Nanobody replacements at a modelled interface with an Activator of Hsp90 ATPase-like protein

The target is an Activator of Hsp90 ATPase-like protein from Flavobacterium, possibly a single domain of it.

Target sequence: MSAKIIHKTVNLKASPERVWQVLLESPYIEEWYAEFGEDLKVETDWSPGSKYRVVDKNGFGMIGKIAENVPMKTLSIEPEGMVKDHKDDFESAEAKQLKGNRETYWLSETAEGTKLDIESACSEEYADMMADMWDKALVIIKKLSEK

Starting nanobody (VHH), numbered sequentially along the chain: QVQLVESGGGLVQAGGSLRLSCAVSGRTSRIRALGWFRQAPGKEREFVATIIVIDGKTLYADSVKGRFTISRDTAKNMVFLQMNSLKIEDTALYYCAVLNVFFGVIDLSGSNVDYWGQGTQVTVSS

This is the structural model for those sequences.
């Protein structure tokens, strides 16, 4: 199964500080995460190397780690496994296929605010769906950032 | 929130065809994948087919590939399962479902389905 990288760029009329808040902090992250899954809960302290666990109300989700966190510049998340029925799964074929994937955010300061670049891996079969999810999430991110 | 109503089940001879329908209503704006599962007596509910809303791509269980076709009428909010070359082992209660999608991954196991229909019985006789 081939991996595909989704690239998205958006210019935001907001400070890097505000954009970072919208990307990481409640209640903002839950609002745009709603495009990726129902009622998502994020469990992490955001420090590099720490666990990153995101699950929906039914215990389905992903577990991984914070690969990089340079505040207001770069956040990178590395999936390591799935969560099924509230239980971590590192050993299934599904979980092992996540190895090497990254979801990375870059912020750059601009004259009018912040440029946000995103790279997110997904399977080729689901790439159009994932790109659509990102498009809709970025509309929400922009709205929340530019309030 | 989302309601799913199946129809079209019945008794059919082996080798025959049947078309199932599912009417989808309610809060549909975040539905990403629709599909069908089935449960034969004494068996676990199993994935049959799904259609991805945004691009119409389809996925099928190996056991039905080439015989079943899932399709969608977006104007009518309907999902269909055309079942051809039916076998006795296709006998089951067939459920329409809104499949869980998590960051572009569709859960095909059936253990975390967002919404289920009530099911429609398909019985294949010799």
């Amino acid at each position: 199964m081939s991996a595909k990288i989704i690239h998205k760029t958006v210019n935001l009329k907001a400070s890097p500080e505000r954009v970072w808040q919208v990307l990481l902090e409640s209640p903002y992250i839950e609002e745009w995460y709603a495009e990726f899954g129902e009622d998502l809960k994020v469990e992490t302290d955001w420090s590099p190397g720490s666990k990153y666990r995101v699950v929906d109300k039914n215990g389905f989700g992903m577990i991984g780690k914070i690969a990089e966190n340079v505040p207001m510049k770069t956040l990178s998340i590395e999936p390591e496994g799935m969560v099924k029925d509230h239980k971590d799964d590192f050993e299934s074929a599904e979980a092992k296929q996540l190895k090497g994937n990254r979801e990375t955010y870059w912020l750059s300061e601009t004259a009018e605010g912040t440029k946000l670049d995103i790279e997110s891996a997904c399977s080729e079969e689901y790439a159009d769906m994932m790109a659509d999810m990102w498009d809709k999430a970025l509309v929400i991110i922009k709205k929340l950032s530019e309030k | 929130q989302v309601q799913l109503v199946e129809s079209g089940g019945g008794l059919v001879q082996a080798g025959g065809s049947l078309r199932l329908s599912c009417a989808v209503s309610g809060r549909t704006s975040r539905i990403r994948a629709l599909g069908w599962f089935r449960q034969a007596p004494g068996k676990e509910r199993e994935f049959v087919a799904t259609i991805i809303v945004i691009d119409g791509k389809t996925l099928y269980a190996d056991s039905v590939k080439g015989r079943f076709t899932i399709s969608r009428d977006t104007a009518k909010n309907m999902v269909f399962l055309q079942m051809n070359s039916l076998k006795i082992e296709d006998t089951a209660l067939y459920y329409c479902a809104v499949l869980n999608v998590f960051f572009g991954v569709i859960d095909l196991s059936g253990s975390n389905v967002d919404y289920w229909g009530q099911g429609t019985q398909v019985t294949v006789s010799s």

All structures and changes in binding described here are computed predictions, and none has been measured.

The CDR1 replacement p.Arg32Tyr leaves predicted affinity about level with that of the parent, the best design so far. Arg32 forms salt bridges with target Glu35 and Asp132 and rests against Met133, but lies near the like-charged Lys136. Tyrosine hydrogen-bonds to Asp132 and Lys136 and contacts Met129 and Met133. The new bonds and relief of repulsion may offset the lost salt bridges. The parent is retained.

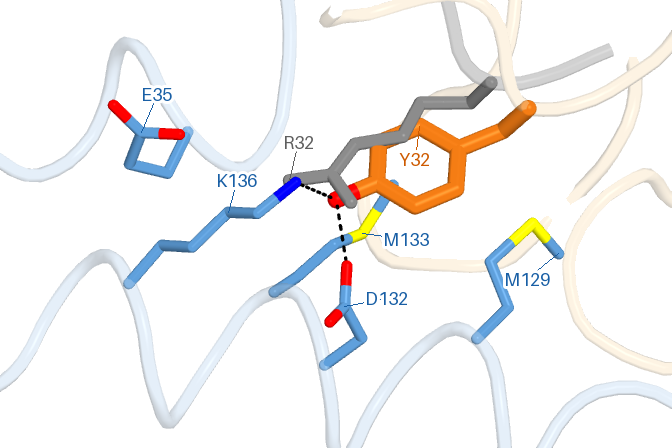
Binder p.Arg32Tyr beside target Glu35, Met129, Asp132, Met133 and Lys136, with the old side chain gray, the new one orange and target residues blue. The close-ups each come from a single predicted structure, whose polar contacts are dashed; the discussion ignores those that don't recur across predictions.

With p.Arg30Lys + p.Val101Ile + p.Asn112Leu, the modelled interface deteriorates, and the mutant is dropped. In the parent, Arg30 in CDR1 pairs with target Glu35 and touches Ala34. In CDR3, Val101 meets target Met129 and Met133, and Asn112 meets Asn58 and Phe60. The mutant cannot be placed reliably on the target, so its contacts offer no explanation.

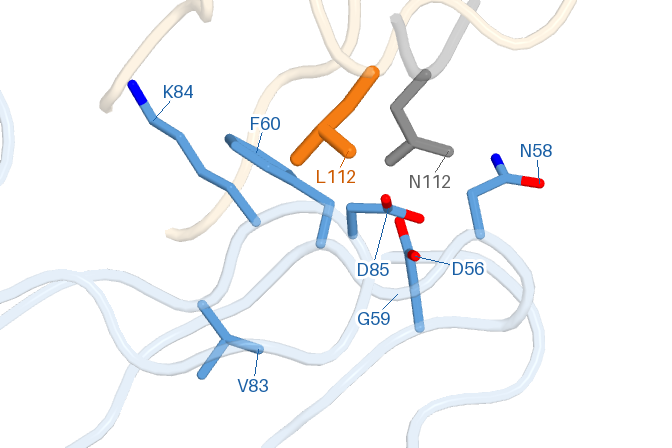
Binder p.Asn112Leu with target Asp56, Asn58, Phe60 and nearby residues.

For p.Phe102Val in CDR3, predicted affinity increases. The phenylalanine lies against target Leu40, Val54, Phe60, Gly61 and Met62. Valine keeps Leu40, Phe60 and Gly61 and adds Asp56, while the neighbouring binder Phe103 takes over the contact with Val54. Binder Lys57 gains a hydrogen bond to the backbone of target Glu124, although contacts with Ala34, Met129 and Met133 are lost elsewhere. A smaller hydrophobic side chain may let the loop settle more comfortably. This mutant becomes the parent.

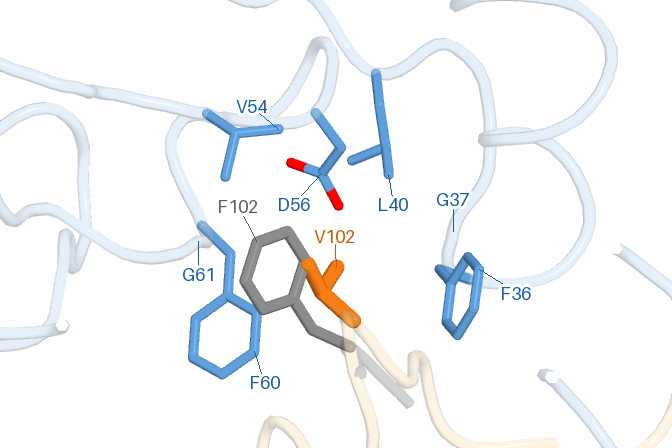
Binder p.Phe102Val among target Leu40, Val54, Asp56, Phe60 and Gly61.

The CDR3 replacement p.Asp114Glu is predicted to be harmless, with no clear gain. Asp114 sits near the like-charged target Glu38, whereas glutamate makes no lasting contact. Leaving that acidic neighbour appears to matter little, and aspartate stays.

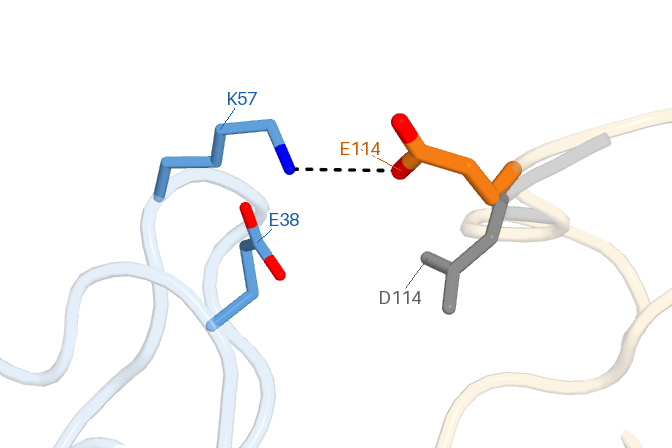
Binder p.Asp114Glu with target Glu38 and Lys57.

By the model, p.Asp107Glu makes the nanobody neither more nor less likely to bind. Both acids at this CDR3 position lie against target Phe60, so the extra methylene finds no new partner. The parent is unchanged.

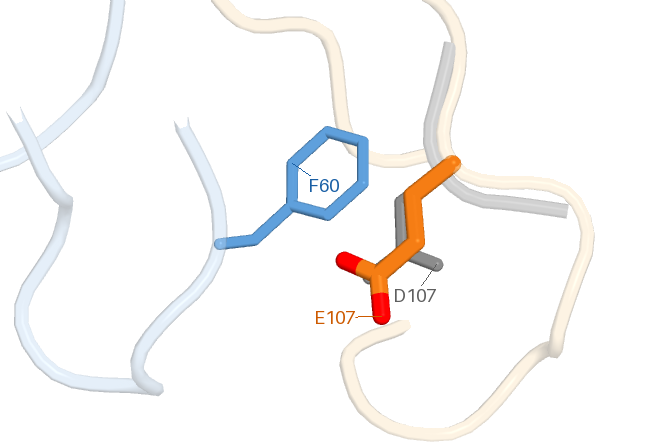
Binder p.Asp107Glu next to target Phe60.

The mutant p.Val105Ile, also in CDR3, has about the same predicted affinity as the parent. Valine touches target Met82, and isoleucine reaches Phe60 as well. Binder Val101 and Ile106 regain their contacts with target Met133 and Met129, respectively. The added hydrophobic contact brings no clear benefit here, and the replacement is set aside.

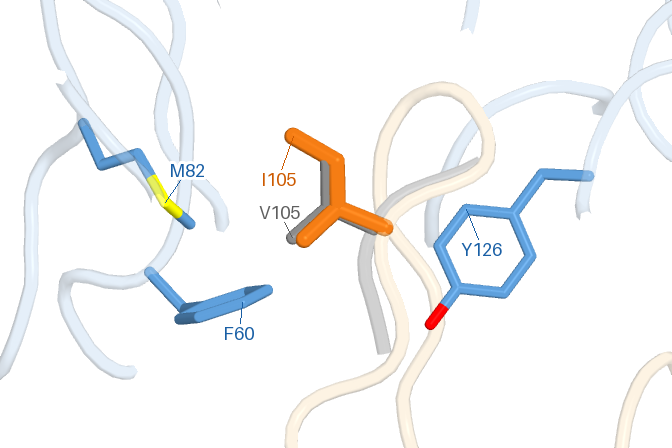
Binder p.Val105Ile with target Phe60, Met82 and Tyr126.

The pair p.Leu59Asn + p.Phe103Asn is expected to hurt and is not kept. Leu59 in CDR2 rests on target Tyr126, while asparagine only grazes Glu125. Binder Phe103 contacts target Tyr33, Phe36, Leu40 and Val54; asparagine preserves only the main-chain hydrogen bond to Phe36. Small polar side chains probably cover these nonpolar surfaces poorly, although the two effects cannot be separated.

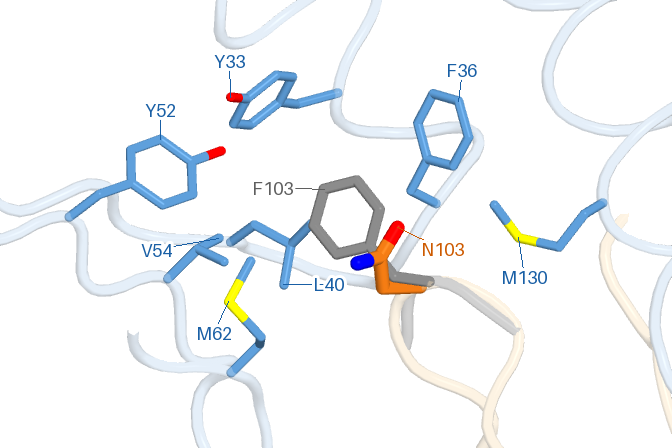
Binder p.Phe103Asn with target Tyr33, Phe36, Leu40, Val54 and their neighbours.

With p.Val105Ile + p.Asn112Thr, the modelled interface improves. Ile105 extends the valine's contact with target Met82 to Phe60 and Leu98, a patch well suited to an aliphatic side chain. Thr112 lies against target Asn58, as the asparagine does. Because p.Val105Ile alone is neutral on the same parent, the gain appears to need threonine, by itself or in combination, though its own contact does not show why. Both replacements are carried forward.

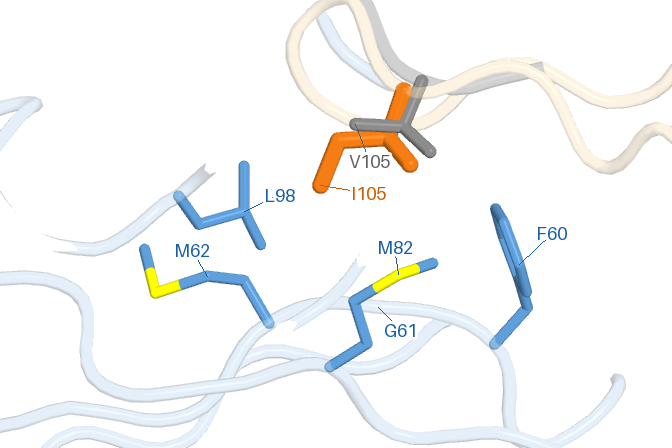
Binder p.Val105Ile against target Phe60, Gly61, Met62, Met82 and Leu98.

Predicted affinity decreases sharply for p.Arg30Tyr + p.Asn100Ser + p.Gly104Leu. Tyr30 gives up the salt bridge to target Glu35 and merely brushes Glu38. In CDR3, Ser100 hydrogen-bonds to target Asn58 instead of Asp56 and touches Phe60. Gly104 makes only slight contact with target Tyr126, Met129 and Met130, whereas leucine presses against these, Cys122 and Met133. Binder Arg32 also loses its salt bridges. The added bulk may push CDR1 away from its acidic partners, but no single replacement can be blamed. The parent stands.

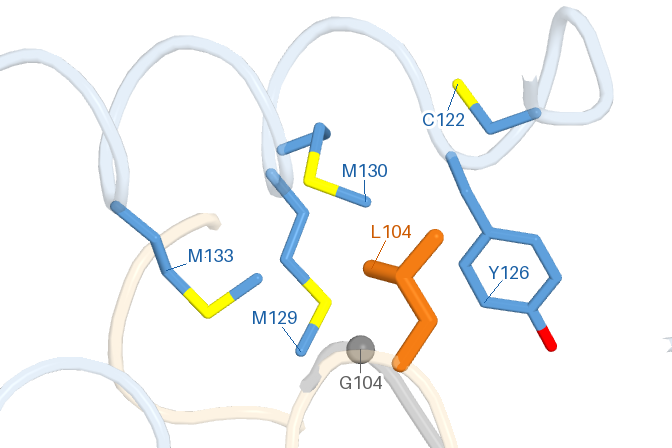
Binder p.Gly104Leu among target Cys122, Tyr126, Met129, Met130 and Met133.

The mutant p.Phe103Leu + p.Ser111Val shows no clear change in predicted affinity and is not adopted. Leu103 keeps the main-chain bond to target Phe36 and the contacts with Phe36 and Val54, exchanging Tyr33 and Leu40 for Met62. In CDR3, Val111 reaches target Asp85, where serine has no steady partner. Position 103 may therefore need hydrophobic bulk more than an aromatic ring, unless the valine masks a loss.

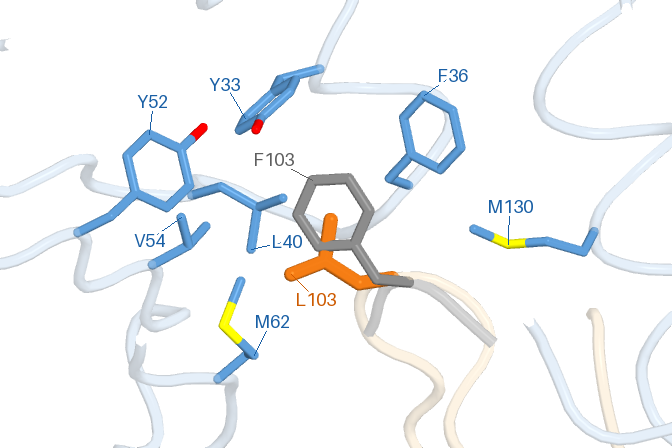
Binder p.Phe103Leu with target Tyr33, Phe36, Leu40, Val54, Met62 and nearby residues.

A nanobody carrying p.Ile52Thr + p.Asp114Ser is less likely to bind, by the model. Ile52 in CDR2 lies against target Tyr126 and Met129, but the smaller, more polar threonine hardly reaches Met129, and binder Ile54 loses that methionine too. Ser114 forfeits the salt bridge that Asp114 makes with target Lys57 in this parent. Either loss could contribute, though the earlier neutral result for Glu114, which also lacks a steady partner, points tentatively to position 52. Neither replacement is kept.

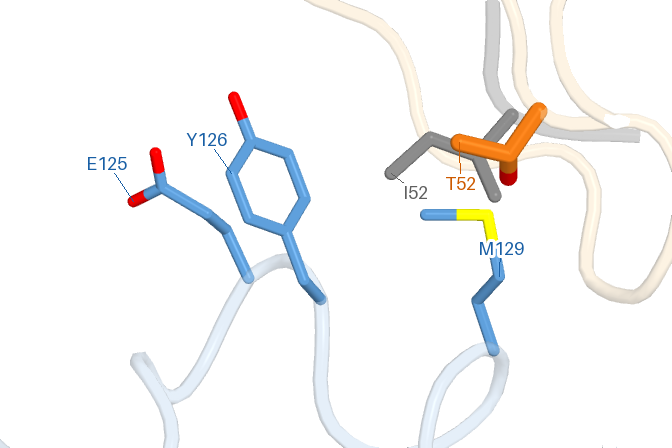
Binder p.Ile52Thr near target Glu125, Tyr126 and Met129.

The combination p.Lys57Pro + p.Leu108Ile + p.Val113Pro is predicted to be helpful. Binder Lys57 in CDR2 forms a salt bridge with target Asp128, hydrogen-bonds to the backbone of Glu124 and touches Glu125. Proline trades these for contact with the ring of Tyr126. CDR3 positions 108 and 113 have no lasting target contact before or after. Binder Arg32 gains contact with target Met129, while binder Asn100 loses its bond to Asp56. The contacts do not readily explain the gain; the prolines may stiffen the loops in a suitable shape. All three replacements enter the parent.

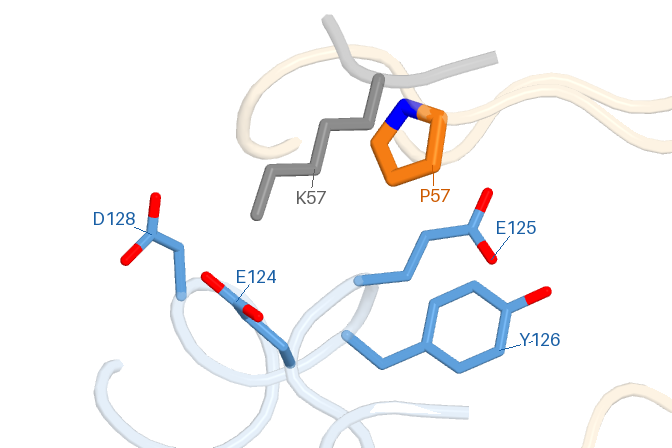
Binder p.Lys57Pro beside target Glu124, Glu125, Tyr126 and Asp128.

For p.Ile106Gln in CDR3, predicted affinity decreases. Isoleucine rests on target Tyr126. Glutamine keeps that contact and adds hydrogen bonds to Ser123 and, through backbone, to Tyr126. However, binder Asp107 leaves target Phe60 and moves from near Asp56 to near another acid, Glu94. The new bonds may not repay the cost of moving the loop and taking an amide out of water. Isoleucine is retained.

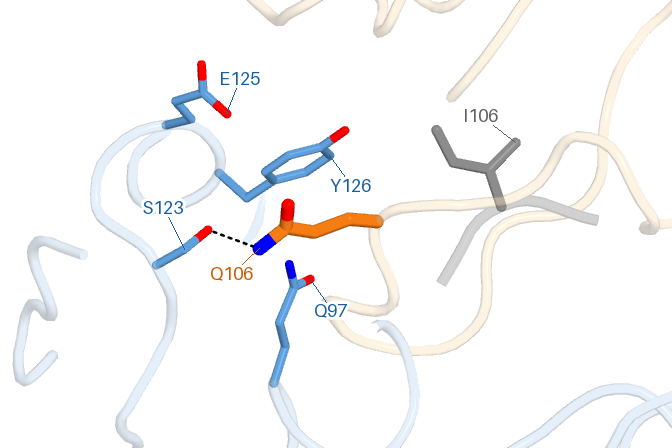
Binder p.Ile106Gln with target Gln97, Ser123, Glu125 and Tyr126, the old binder laid onto the new pose.

The modelled interface deteriorates markedly with p.Ile54Met + p.Asp55Tyr + p.Phe103Leu, and the mutant is discarded. In CDR2, Ile54 lies along target Asp128, Met129 and Asp132, whereas methionine holds no steady contact. Tyr55, replacing an acid close to target Asp128, takes over that surface and hydrogen-bonds to Asp132. Leu103 exchanges target Tyr33 and Met130 for Met62, and binder Arg30 and Arg32 lose salt bridges to Glu35 and Asp132, respectively. Since Leu103 is tolerated in an earlier mutant, the CDR2 replacements are the likelier cause.

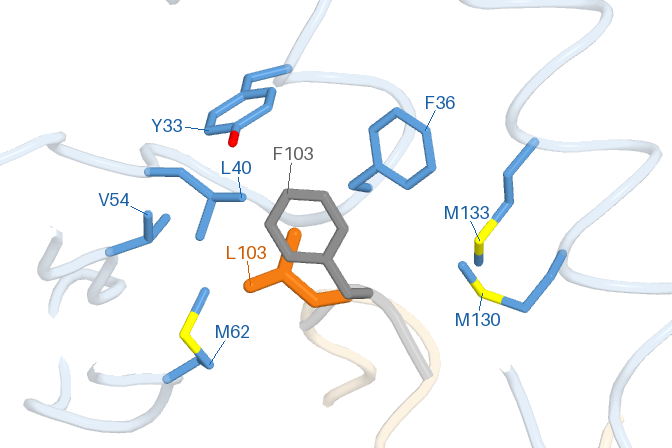
Binder p.Phe103Leu with target Tyr33, Phe36, Val54, Met62, Met130 and nearby residues.

The pair p.Gly104Ile + p.Thr112Tyr is predicted to be very harmful and is dropped. In the parent, Gly104 skims target Tyr126, Met129 and Met130, and Thr112 touches Asn58. The model finds no dependable binding arrangement for the mutant. Crowding is plausible because both side chains grow, but there are no contacts to confirm it.

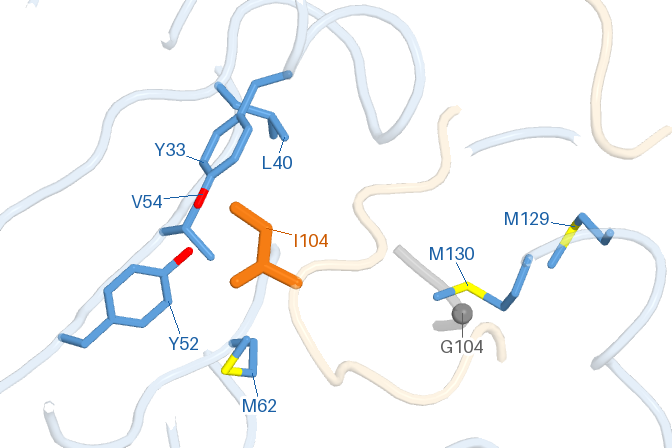
Binder p.Gly104Ile with target Tyr33, Met62, Met129, Met130 and nearby residues, the mutant laid onto the parent's pose.

With p.Pro57Val + p.Gly104Phe + p.Ile106Ser, predicted affinity decreases steeply. The binder shifts on the target, and Phe104 meets target Met62, Ile77, Pro79 and Glu103, a different surface from the one beside the glycine. Val57 and Ser106 both leave target Tyr126, the first just reaching Glu125 and the second hydrogen-bonding to the backbone of Glu94. Binder Phe103 loses its main-chain bond to target Phe36. Every mutant that enlarges Gly104 fares far worse, suggesting a lack of room, although each carries other replacements. The parent is kept.

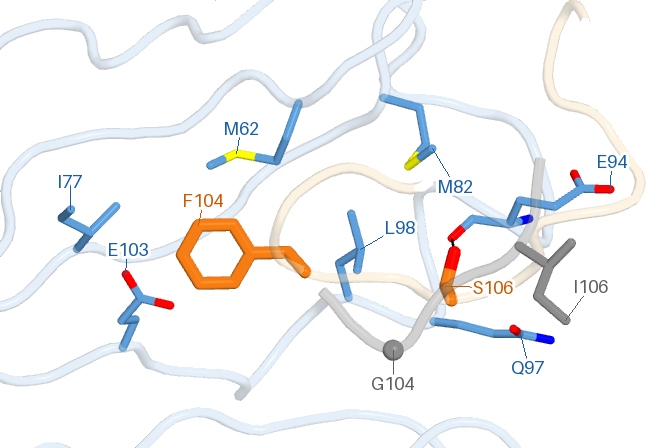
Binder p.Gly104Phe + p.Ile106Ser with target Met62, Ile77, Glu94, Glu103 and nearby residues, the old binder laid onto the new pose.

On the current parent, p.Arg32Tyr is expected neither to help nor to hurt. Tyrosine again exchanges the salt bridges to target Glu35 and Asp132 for hydrogen bonds to Asp132 and Lys136, while keeping contact with Met129 and Met133. The two chemistries appear about equally suited to this mixed surface, and arginine stays.

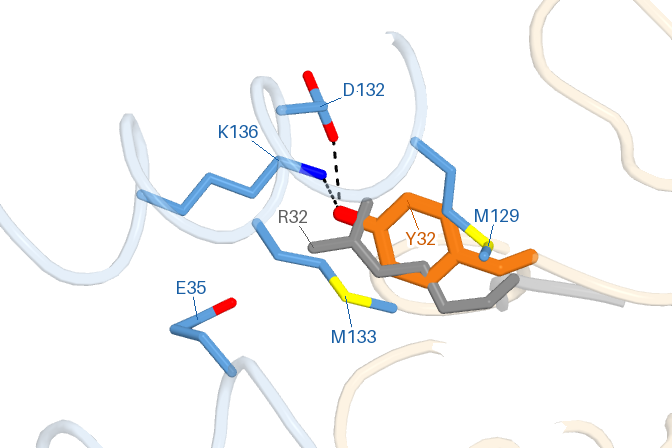
Binder p.Arg32Tyr with target Glu35, Met129, Asp132, Met133 and Lys136.

The best design overall carries p.Lys57Pro + p.Phe102Val + p.Val105Ile + p.Leu108Ile + p.Asn112Thr + p.Val113Pro. Its predicted affinity is far higher than that of the starting nanobody, and its interface is modelled with confidence.

Final sequence: QVQLVESGGGLVQAGGSLRLSCAVSGRTSRIRALGWFRQAPGKEREFVATIIVIDGPTLYADSVKGRFTISRDTAKNMVFLQMNSLKIEDTALYYCAVLNVVFGIIDISGSTPDYWGQGTQVTVSS

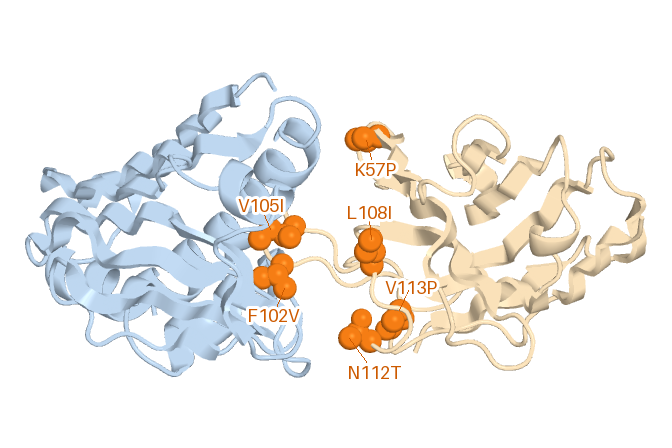
The final complex, with the target pale blue, the binder pale orange and side chains that differ from the start as orange spheres.

Against this target, the predictions favor a compact, hydrophobic CDR3 tip. Valine is preferred to phenylalanine at binder position 102, against target Leu40 and Phe60. Position 103 suits phenylalanine, or possibly leucine, beside target Phe36 and Val54, with its main chain bonded to Phe36. Glycine is the safest choice at 104, and Ile105, facing target Phe60, Met82 and Leu98, is favored together with Thr112.

Around target Tyr126 and Met129, the predictions favor nonpolar side chains at binder positions 52, 54, 101 and 106, with Pro57 supported only alongside Ile108 and Pro113. At the charged edge, binder Arg30 pairs with target Glu35, and position 32 accepts arginine or tyrosine. The changes to avoid, most of them seen only in combination, are bulk at 104, polar residues at 52, 103 or 106, and CDR2 replacements that accompany loss of the CDR1 salt bridges. Extra contacts or hydrogen bonds do not in themselves raise predicted affinity.